# Reading a nanobody interface on a UspA-family protein, one design at a time

The surface that the binder covers is mostly greasy: one face of a helix lined with small alanines, a neighboring loop with exposed aromatic side chains, and a rim carrying polar and acidic groups. It belongs to a nucleotide-binding universal stress UspA family protein from Pseudomonadota. The binder is a nanobody, a single antibody domain that reaches its target mainly through three loops, CDR1, CDR2 and CDR3.

Target sequence: MFRNILLPVNLTEGPHSPRALEAALEYARRDGAHLYVLEVLPDYGLPVVASFFPPEARAAAVRETEQQLADFVRRHVPEGVAVTAVVREGRPYEQILEEAGRHRIDLIVIPSRHMGTMEGFLLGSTAEKVVRHARCSVLVVRD

Starting nanobody: QVQLQESGGGLVQAGGSLRLSCAASGNISALYAVGWYRQAPGKEREFVAAIWRSGFTFYADSVKGRFTISRDNAKNTVYLQMNSLKPEDTAVYYCASLLEDYWGQGTQVTVSS

Here is the predicted structure of the unmutated complex.
């Protein structure tokens, strides 16, 4: 029985994983779990370029992403599922793990190819790092 | 490693237009979030505009309504359309990738009065 489920998404990189969403919804419906949908805006840059990037531009990008994520949740998460949409900035695997701690997540549902994985069946670097470091159950969803 | 190449600079009269291009070669992730910056002689480098892969854009107040940033994902290229140019727009213009922490080489824009 899972009570708090984390579903990382990446709406800006292309189609989301419908199988990962479907799996997360199945567990959320069955157990009455709270679903947390997380999008991480990548922030891999070194301080040089980032130091010239105005804080209000970053804030506006976050706000736009929040609107897009809210629209996604409205379209795809059925009425009756408790859901929270969250946007974070940073390295995807770090933000996923940190968010899991914040909400006492007991299941992370992540596609095997999250965040630009290549080459067929290989586990992507984000998914690999989440599996290695998570302190809760992780469901890796293959397409 | 990614390479960024600016082009399209030159000399133009006040009120004129130029279009700058920022072409990326190598890792396409360099275009996830791209900004245009400029540096006039004796001044610090300043932000002009940015575009995210999602299509979201943001502009400095000094260029709103005159400059338009856009992208062509098929060509891995970001554009800065500069209209109604003023002598104050004279600078070296740089494109930069947020993810790769890279500046391009720069292209000179000179607006004569």
């Amino acid at each position: 029985m899972f009570r708090n489920i984390l579903l990382p998404v990446n709406l800006t990189e292309g189609p989301h994983s419908p199988r990962a969403l479907e799996a997360a919804l199945e567990y959320a419906r069955r157990d009455g779990a709270h679903l947390y949908v997380l999008e991480v805006l990548p922030d891999y840059g070194l301080p040089v370029v980032a130091s010239f990037f105005p804080p209000e531009a970053r804030a506006a990008a976050v706000r736009e992403t929040e609107q897009q994520l809210a629209d996604f949740v409205r379209r795809h998460v059925p009425e009756g599922v408790a859901v929270t949409a969250v946007v974070r900035e940073g390295r995807p695997y770090e933000q996923i793990l940190e968010e899991a701690g914040r909400h006492r997540i007991d299941l992370i549902v992540i596609p095997s190819r999250h965040m630009g994985t290549m080459e067929g069946f290989l586990l992507g670097s984000t998914a690999e790092k989440v599996v290695r470091h998570a302190r809760c159950s992780v469901l890796v969803v293959r397409d | 490693q990614v390479q960024l190449q600016e082009s399209g600079g030159g000399l133009v009269q006040a009120g004129g237009s130029l279009r700058l291009s920022c072409a990326a070669s190598g890792n396409i992730s360099a275009l996830y979030a791209v900004g245009w910056y400029r540096q006039a002689p004796g001044k610090e480098r300043e932000f002009v505009a940015a575009i995210w892969r999602s299509g979201f854009t943001f502009y400095a107040d000094s260029v709103k309504g005159r400059f338009t940033i856009s992208r062509d994902n098929a060509k891995n290229t970001v554009y800065l359309q500069m209209n109604s140019l003023k002598p104050e727009d004279t600078a070296v213009y740089y494109c930069a990738s947020l993810l790769e922490d890279y500046w391009g080489q720069g292209t000179q824009v000179t607006v004569s009065s």

Residues are numbered sequentially along each chain. The structures are computed, and so are the verdicts on binding: no measured affinities support them.

In the starting model, the binder's CDR2 does much of the work. Its Phe56 and Phe58 lie along the target helix at Glu56, Ala57, Ala60, Ala61 and Glu64, Trp52 covers Phe53 and Ala61, and Arg53 forms a salt bridge with Glu13. From CDR1, Tyr32 hydrogen-bonds to Thr12; from CDR3, Leu99 rests on Pro42 and Tyr44. This nanobody is the first current lead.

## 1. Phe58Trp and Leu99Val

What happens when CDR2 takes a larger aromatic through Phe58Trp while CDR3 takes a smaller aliphatic through Leu99Val?

The design is predicted to be a weaker binder, so the current lead stays. Trp58 keeps the old contacts with the target's Glu56, Ala57 and Ala60. Val99 loses Pro42 and only grazes Asp43 and Tyr44, and the binder's Ala96 lets go of Val49. The smaller side chain may reach less of the target here, but the pair cannot show which substitution is responsible.

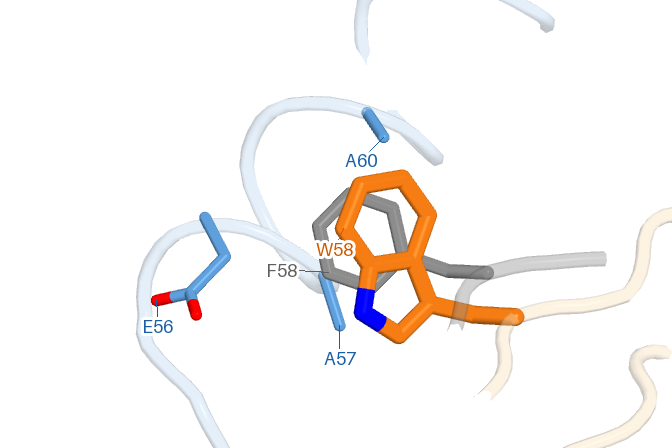
Phe58Trp near target residues Glu56, Ala57 and Ala60, with the old side chain gray, the new one orange and the target's residues blue. In every panel, a dashed line is a polar contact in that particular model; the text counts only contacts that most of the models share.

## 2. Ser54Asn and Leu98Ile

How does the current lead respond to Ser54Asn in CDR2 together with Leu98Ile in CDR3?

This pair is predicted to be advantageous, and both substitutions are carried forward. Asn54 still touches the target's Thr12, as Ser54 did, and adds a hydrogen bond to Gln68; its longer polar side chain plausibly helps. Ile98 settles against Tyr44 and Phe53, where Leu98 had only light contacts with Gly45, Val49 and Ala50. The binder's Tyr32 and Trp52 also gain hydrogen bonds to Tyr44. The credit remains shared.

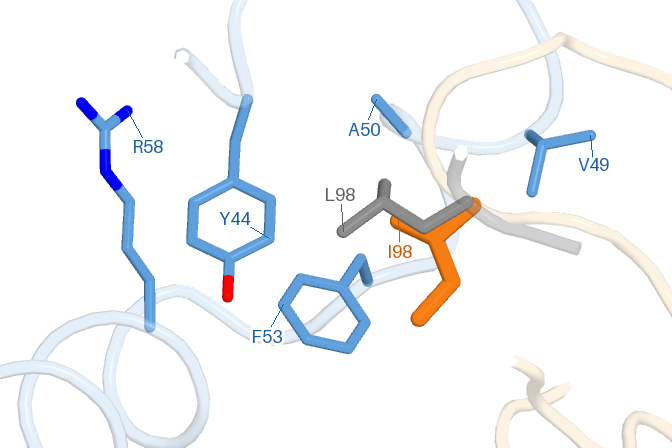
Leu98Ile beside target residues Tyr44, Val49, Ala50, Phe53 and Arg58.

## 3. Ala33Val and Leu99Val

Does adding bulk in CDR1 with Ala33Val, while trimming CDR3 with Leu99Val, help or hurt?

The design is expected to be a stronger binder than the current lead, and it takes over that role. Ala33 has no steady partner on the target, whereas Val33 packs against Tyr44 and Phe53, a likely benefit of the larger nonpolar side chain. Val99 this time keeps Leu99's contacts with Pro42 and Tyr44. Arg53 also gains a hydrogen bond to the backbone of Thr12, though Tyr32 gives up its hydrogen bond to Tyr44.

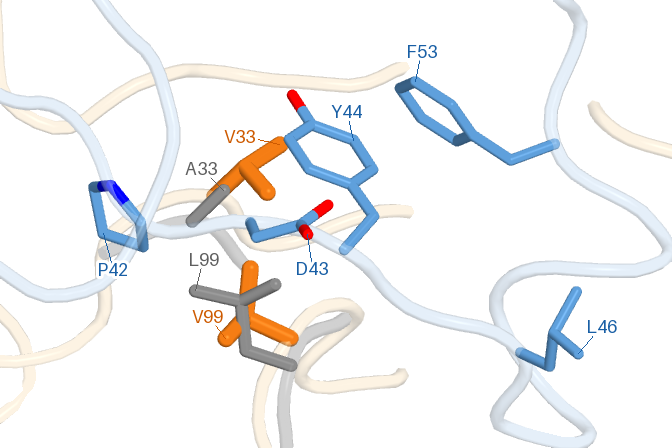
Leu99Val and Ala33Val with target residues Pro42, Asp43, Tyr44, Leu46 and Phe53.

## 4. Ile28Leu and Phe58Trp

Phe58Trp returns, now with Ile28Leu in CDR1. What does this background make of it?

The prediction is advantageous, and both substitutions join the current lead. The contacts do not explain why. Residue 28 has no steady target contact before or after, and Trp58 covers the same Glu56, Ala57 and Ala60 as Phe58. The gain cannot be assigned to either substitution.

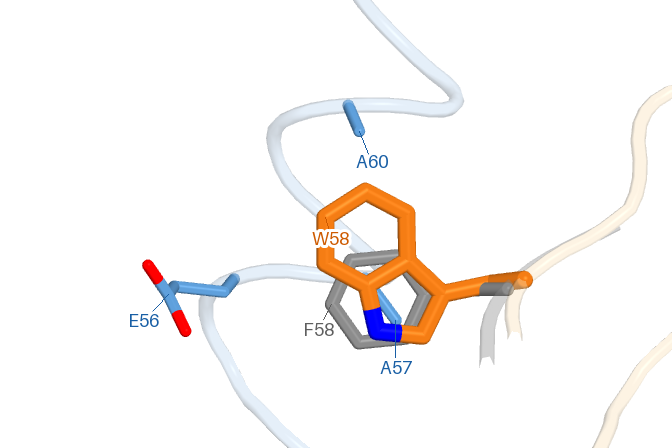
Phe58Trp, in the second design to carry it, near target residues Glu56, Ala57 and Ala60.

## 5. Ala30Ser and Phe56Ser

Two serines enter, Ala30Ser in CDR1 and Phe56Ser in CDR2. Can the current lead absorb them?

They are predicted to be severely damaging, and the lead is unchanged. Phe56 had packed on the target's Ala60, Ala61 and Glu64, while Ala30 had no steady contact. The new model gives no trustworthy placement, so the serines' contacts cannot be read. A small polar side chain is probably a poor replacement for the aromatic ring at 56.

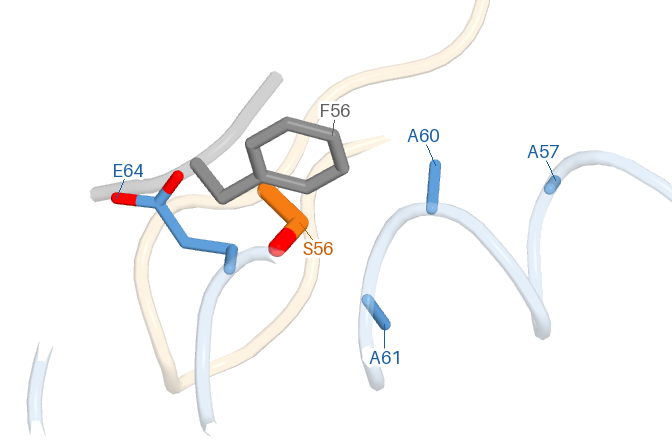
Phe56Ser near target residues Ala57, Ala60, Ala61 and Glu64.

## 6. Asn54Ala and Ile98Phe

What follows when Asn54Ala shortens a CDR2 side chain and Ile98Phe enlarges one in CDR3?

A far weaker binder is expected, and the lead holds. Ala54 still meets Thr12, including through a backbone-to-backbone hydrogen bond, but has no side chain to replace Asn54's hydrogen bond to Gln68. Phe98 keeps Phe53 and shifts from Tyr44 toward Val49 and Ala50. The binder's Tyr32, Val33 and Trp52 lose contacts with Tyr44 as well. The larger ring may disturb the fit around that tyrosine, though the two substitutions are not separated.

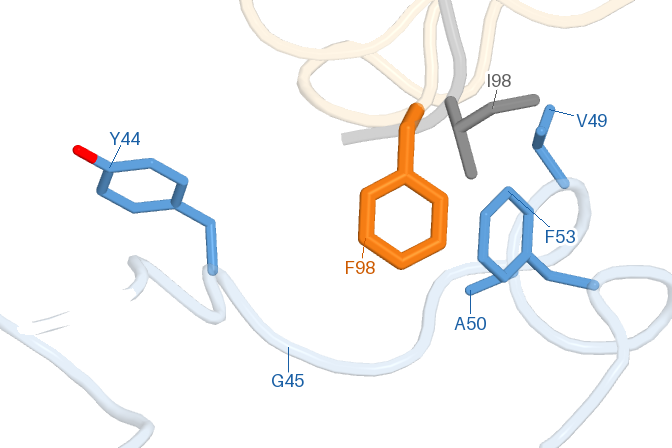
Ile98Phe with target residues Tyr44, Gly45, Val49, Ala50 and Phe53.

## 7. Val33Lys and Ile98Phe

Now Ile98Phe is paired with Val33Lys in CDR1. Does the new partner change the verdict?

It does not: the design is predicted to be a much weaker binder, and nothing is carried forward. In the lead, Val33 and Ile98 both pack on the target's Tyr44 and Phe53. With the substitutions, no dependable pose emerges. Placing lysine's positive charge in a nonpolar contact is a likely cost, but Phe98 may contribute too.

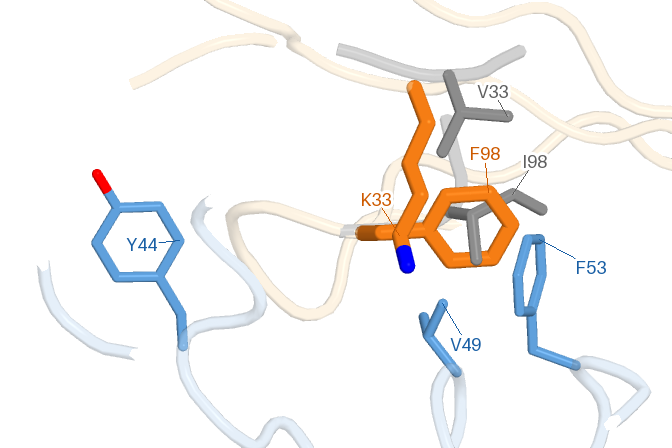
Ile98Phe and Val33Lys near target residues Tyr44, Val49 and Phe53.

## 8. Tyr32Lys and Ile98Ala

Suppose CDR1 loses an aromatic through Tyr32Lys and CDR3 loses bulk through Ile98Ala. How does the design compare?

It is expected to bind far more weakly, leaving the lead in place. Tyr32 had packed on Leu41, Pro42 and Tyr44, and Ile98 on Tyr44 and Phe53. The model cannot place the altered binder with confidence. Both substitutions remove nonpolar surface from the region around Tyr44, which is a reasonable suspicion for the loss.

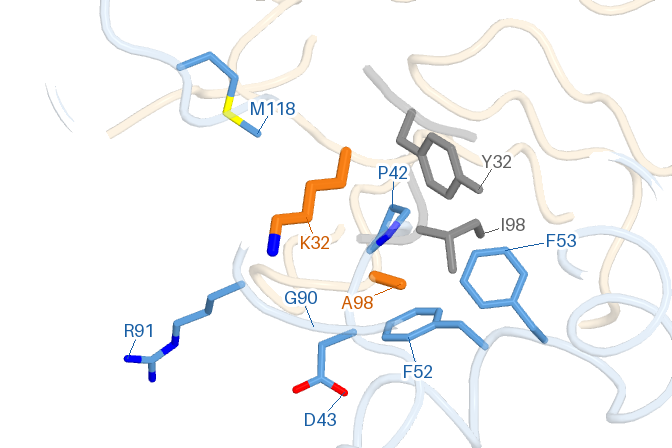
Tyr32Lys and Ile98Ala with target residues Pro42, Asp43, Phe52, Phe53, Gly90, Arg91 and Met118.

## 9. Ser29Ala and Phe56Leu

Is a greasy but non-aromatic side chain enough at 56, when Phe56Leu arrives with Ser29Ala in CDR1?

The pair is predicted to be strongly damaging, so the lead remains. Leu56 holds Ala60 and Ala61 but drops Glu64. Elsewhere, Arg53 loses its hydrogen bond to the backbone of Thr12, and Ile98 loses Tyr44, while Val99 gains it. Residue 29 has no steady target contact in either version. Leucine may simply cover less of the helix than phenylalanine.

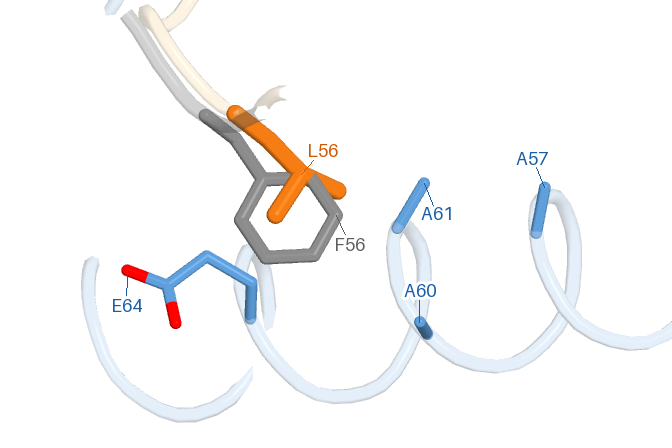
Phe56Leu near target residues Ala57, Ala60, Ala61 and Glu64.

## 10. Asn54Asp and Val99Ile

Asn54Asp introduces a negative charge of similar size, and Val99Ile adds a little bulk. What do they do to the lead?

Predicted binding falls sharply, and neither is kept. Asp54 retains Thr12 and the hydrogen bond to Gln68, but no longer packs on Gln68. Ile99 keeps Pro42 and adds Tyr44. Meanwhile, the binder's Tyr32 loses Tyr44, and Val33 loses both Tyr44 and Phe53. These changes accompany the large drop without revealing which substitution causes it.

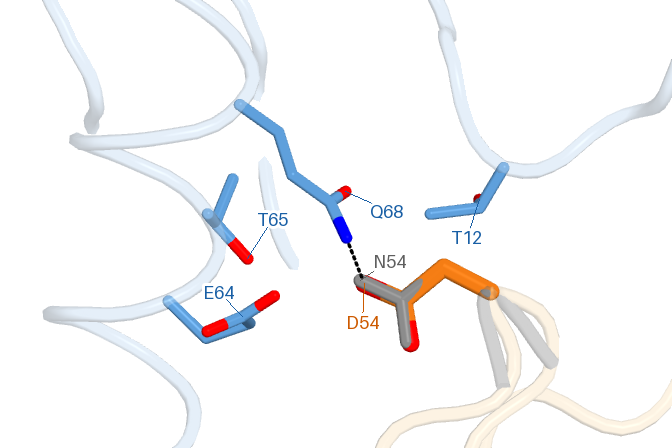
Asn54Asp beside target residues Thr12, Glu64, Thr65 and Gln68.

## 11. Trp52Met and Ile98Met

Can flexible methionines stand in at two positions, through Trp52Met in CDR2 and Ile98Met in CDR3?

The computed answer is a far weaker binder, and the lead is retained. Trp52 had hydrogen-bonded to Tyr44 and packed on Phe53, Ala57 and Ala61; Ile98 had covered Tyr44 and Phe53. The new pose is too uncertain to interpret. Methionine cannot supply tryptophan's aromatic surface or its hydrogen bond, a plausible part of the loss.

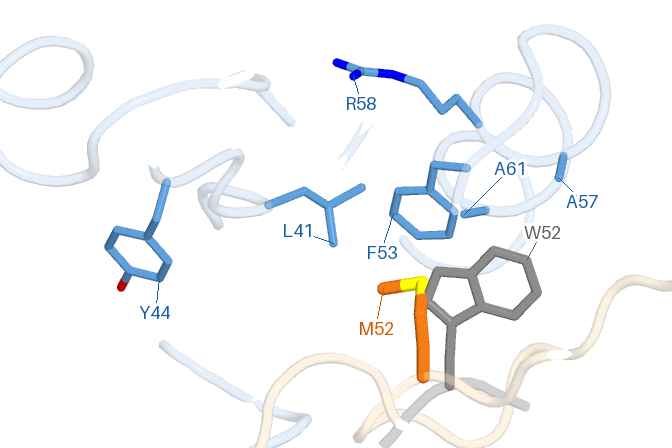
Trp52Met near target residues Leu41, Tyr44, Phe53, Ala57, Arg58 and Ala61.

## 12. Val33Ala and Val99Ala

What if two valines shrink together, by Val33Ala in CDR1 and Val99Ala in CDR3?

The design is predicted to be damaged, though less severely than in the preceding case, and the lead stands. Ala33 loses the contacts with Tyr44 and Phe53, and Ala99 merely brushes Pro42. Asp101 gains Val48. Less nonpolar surface at both positions is the likely reason, with the shares unresolved.

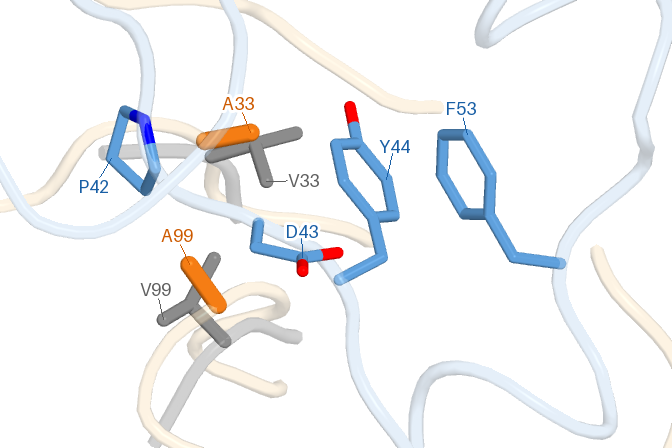
Val99Ala and Val33Ala with target residues Pro42, Asp43, Tyr44 and Phe53.

## 13. Phe56Tyr and Val99Ser

Phe56Tyr keeps the ring but adds a hydroxyl, and Val99Ser makes CDR3 more polar. Is the lead improved?

No: a much weaker binder is expected, and the lead does not change. Phe56 had rested on Ala60, Ala61 and Glu64, and Val99 on Pro42. No reliable arrangement is available for Tyr56 or Ser99. Added polarity at nonpolar contacts may be unfavorable, but either substitution could dominate.

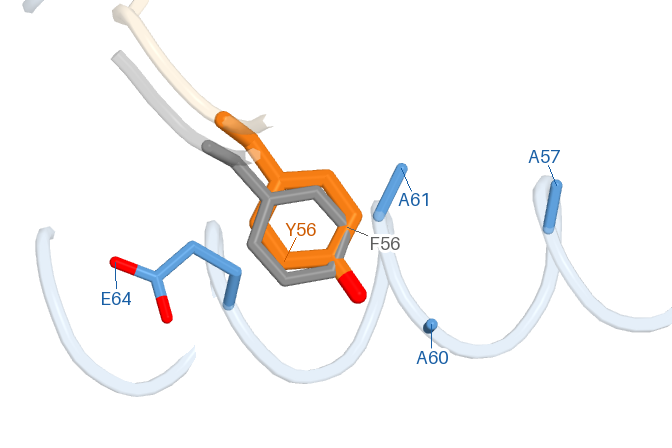
Phe56Tyr near target residues Ala57, Ala60, Ala61 and Glu64.

## 14. Tyr32Phe and Arg53Tyr

How does the lead fare when Tyr32Phe removes a hydroxyl and Arg53Tyr exchanges a positive charge for a ring?

It is predicted to become a weaker binder, so both substitutions are set aside. Arg53 had formed a salt bridge with Glu13 and hydrogen bonds to Thr12; Tyr53 instead meets Asn10, Leu41, Pro42 and Phe121 and hydrogen-bonds to Glu39. Phe32 keeps Pro42, gives up Leu41 and Tyr44, and reaches Phe121 and Leu122. Losing the charge pair probably matters, since tyrosine cannot replace it.

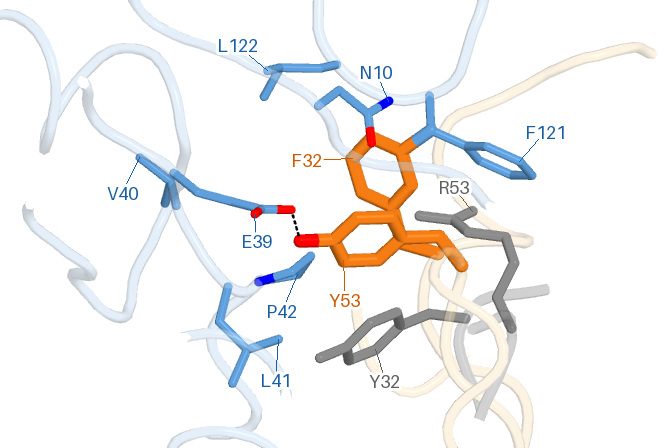
Arg53Tyr and Tyr32Phe with target residues Asn10, Glu39, Val40, Leu41, Pro42, Phe121 and Leu122.

## 15. Ala30Ser and Trp58Tyr

Ala30Ser comes back, this time with Trp58Tyr in CDR2. Which way does the prediction go?

Toward weaker binding, and the lead is kept. Tyr58 touches the same Glu56, Ala57 and Ala60 as Trp58, and residue 30 still lacks a steady partner. Arg53 loses a hydrogen bond to Thr12, and Asn54 no longer packs on Gln68. Why these more distant contacts change is not clear.

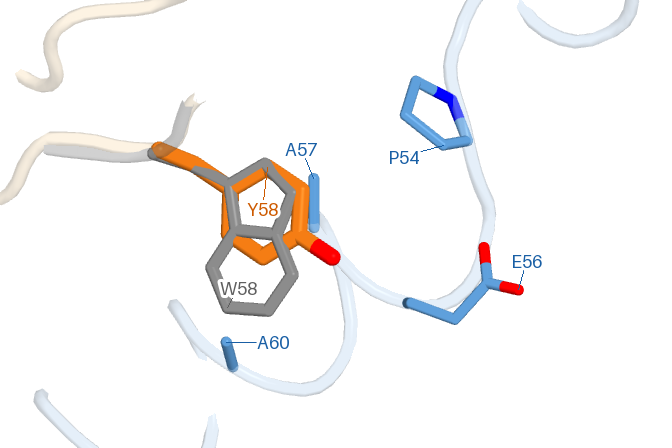
Trp58Tyr near target residues Pro54, Glu56, Ala57 and Ala60.

## 16. Tyr32Ser and Val99Ile

What is the effect of Tyr32Ser in CDR1 alongside Val99Ile in CDR3?

The pair is predicted to be highly damaging, and the lead survives. Ser32 retains only Pro42, losing Leu41 and Tyr44. Ile99 holds Pro42 and gains Tyr44 and Val49, yet Phe47 and Ala50 lose Phe53, and Arg53 loses its hydrogen bond to the backbone of Thr12. The small serine likely leaves tyrosine's nonpolar contacts unfilled.

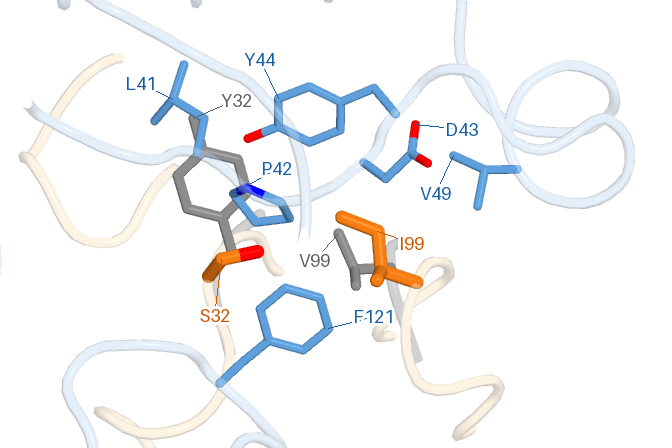
Val99Ile and Tyr32Ser with target residues Leu41, Pro42, Asp43, Tyr44, Val49 and Phe121.

## 17. Ala50Phe and Asp101Val

Ala50Phe brings a ring into CDR2, while Asp101Val removes a charge from CDR3. Does the extra greasy surface pay?

The design is expected to be a far weaker binder, and the lead continues. Phe50 keeps Phe53 and adds Pro54; Val101 trades Val49 for Phe52. However, Trp58 loses Ala60, Asn54 loses its packing on Gln68, and Arg53 loses the hydrogen bond to the backbone of Thr12. The bulky ring may disturb its neighbors, but Asp101Val is an equally open suspect.

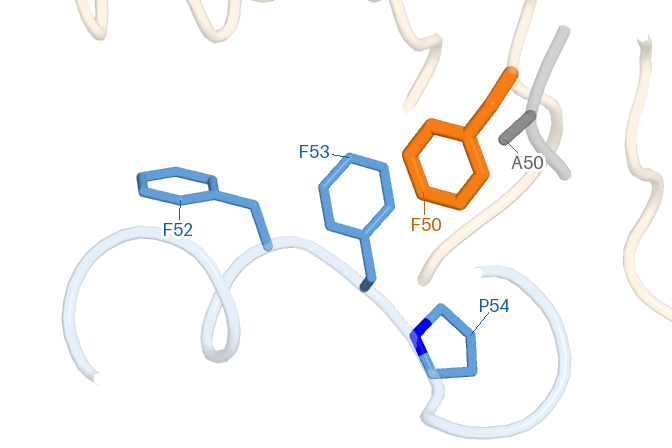
Ala50Phe near target residues Phe52, Phe53 and Pro54.

## 18. Ala50Phe and Trp58Tyr

With Trp58Tyr as its companion, how does Ala50Phe perform?

This design, too, is predicted to bind more weakly than the lead, and neither substitution is adopted. Phe50 gains Pro54 and Ala57, and Tyr58 preserves all of Trp58's contacts. In exchange, Val33 and Phe47 lose Phe53, and Arg53 again loses the backbone of Thr12. Crowding by the larger ring is a possible reason.

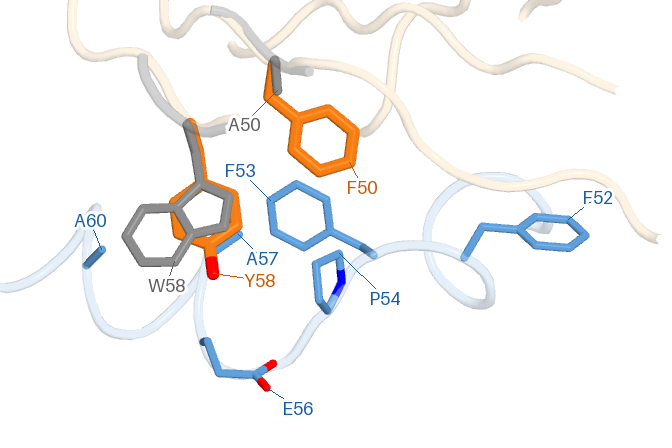
Trp58Tyr and Ala50Phe with target residues Phe52, Phe53, Pro54, Glu56, Ala57 and Ala60.

## The best design

The overall best is the lead set by the fourth design, which carries Ile28Leu, Ala33Val, Ser54Asn, Phe58Trp, Leu98Ile and Leu99Val. It is predicted to be a far stronger binder than the starting nanobody.

Final nanobody: QVQLQESGGGLVQAGGSLRLSCAASGNLSALYVVGWYRQAPGKEREFVAAIWRNGFTWYADSVKGRFTISRDNAKNTVYLQMNSLKPEDTAVYYCASIVEDYWGQGTQVTVSS

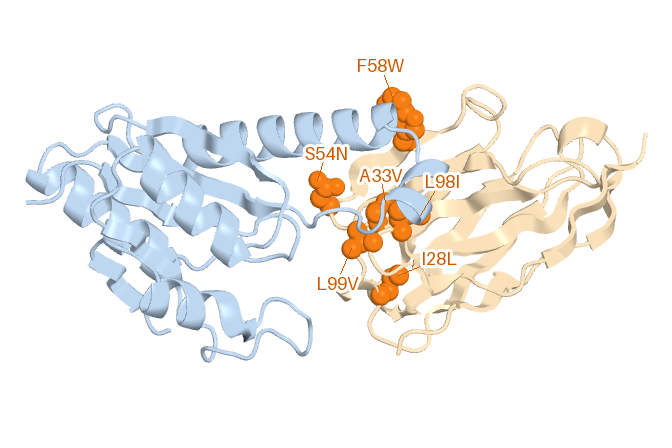
The whole final complex, with the target pale blue, the binder pale orange and the side chains that differ from the start shown as orange spheres.

## What this target wants from a binder

The predictions favor a broad nonpolar contact edged with a few specific polar ones. Along the target helix, they favor phenylalanine at binder position 56: serine, leucine and tyrosine all fare far worse, though each comes with a partner. Tryptophan suits 58 in the final background, but its advantage over phenylalanine is unexplained by contacts, and tyrosine appears only in losing pairs. Trp52 is also worth keeping, on the evidence of one paired change to methionine.

Around the target's Tyr44 and Phe53, the favored side chains are compact and nonpolar: valine at 33 and isoleucine at 98. Alanine and lysine at 33, and phenylalanine, alanine and methionine at 98, all occur in weaker predicted designs. Tyr32 outperforms lysine, serine and phenylalanine in the pairs tested. At 99, valine is the working choice, but its first appearance was in a losing pair, so its value depends on context or companions.

At the polar rim, Arg53 suits acidic Glu13 and also hydrogen-bonds to Thr12. Asn54 suits Thr12 and Gln68; alanine and aspartate there both accompany large predicted losses. What to avoid, then, is charge or lost bulk in the nonpolar patch, and a large ring at position 50, where phenylalanine gains contacts yet loses in both pairings. Because every design changes two residues, these remain preferences to test singly, not settled rules.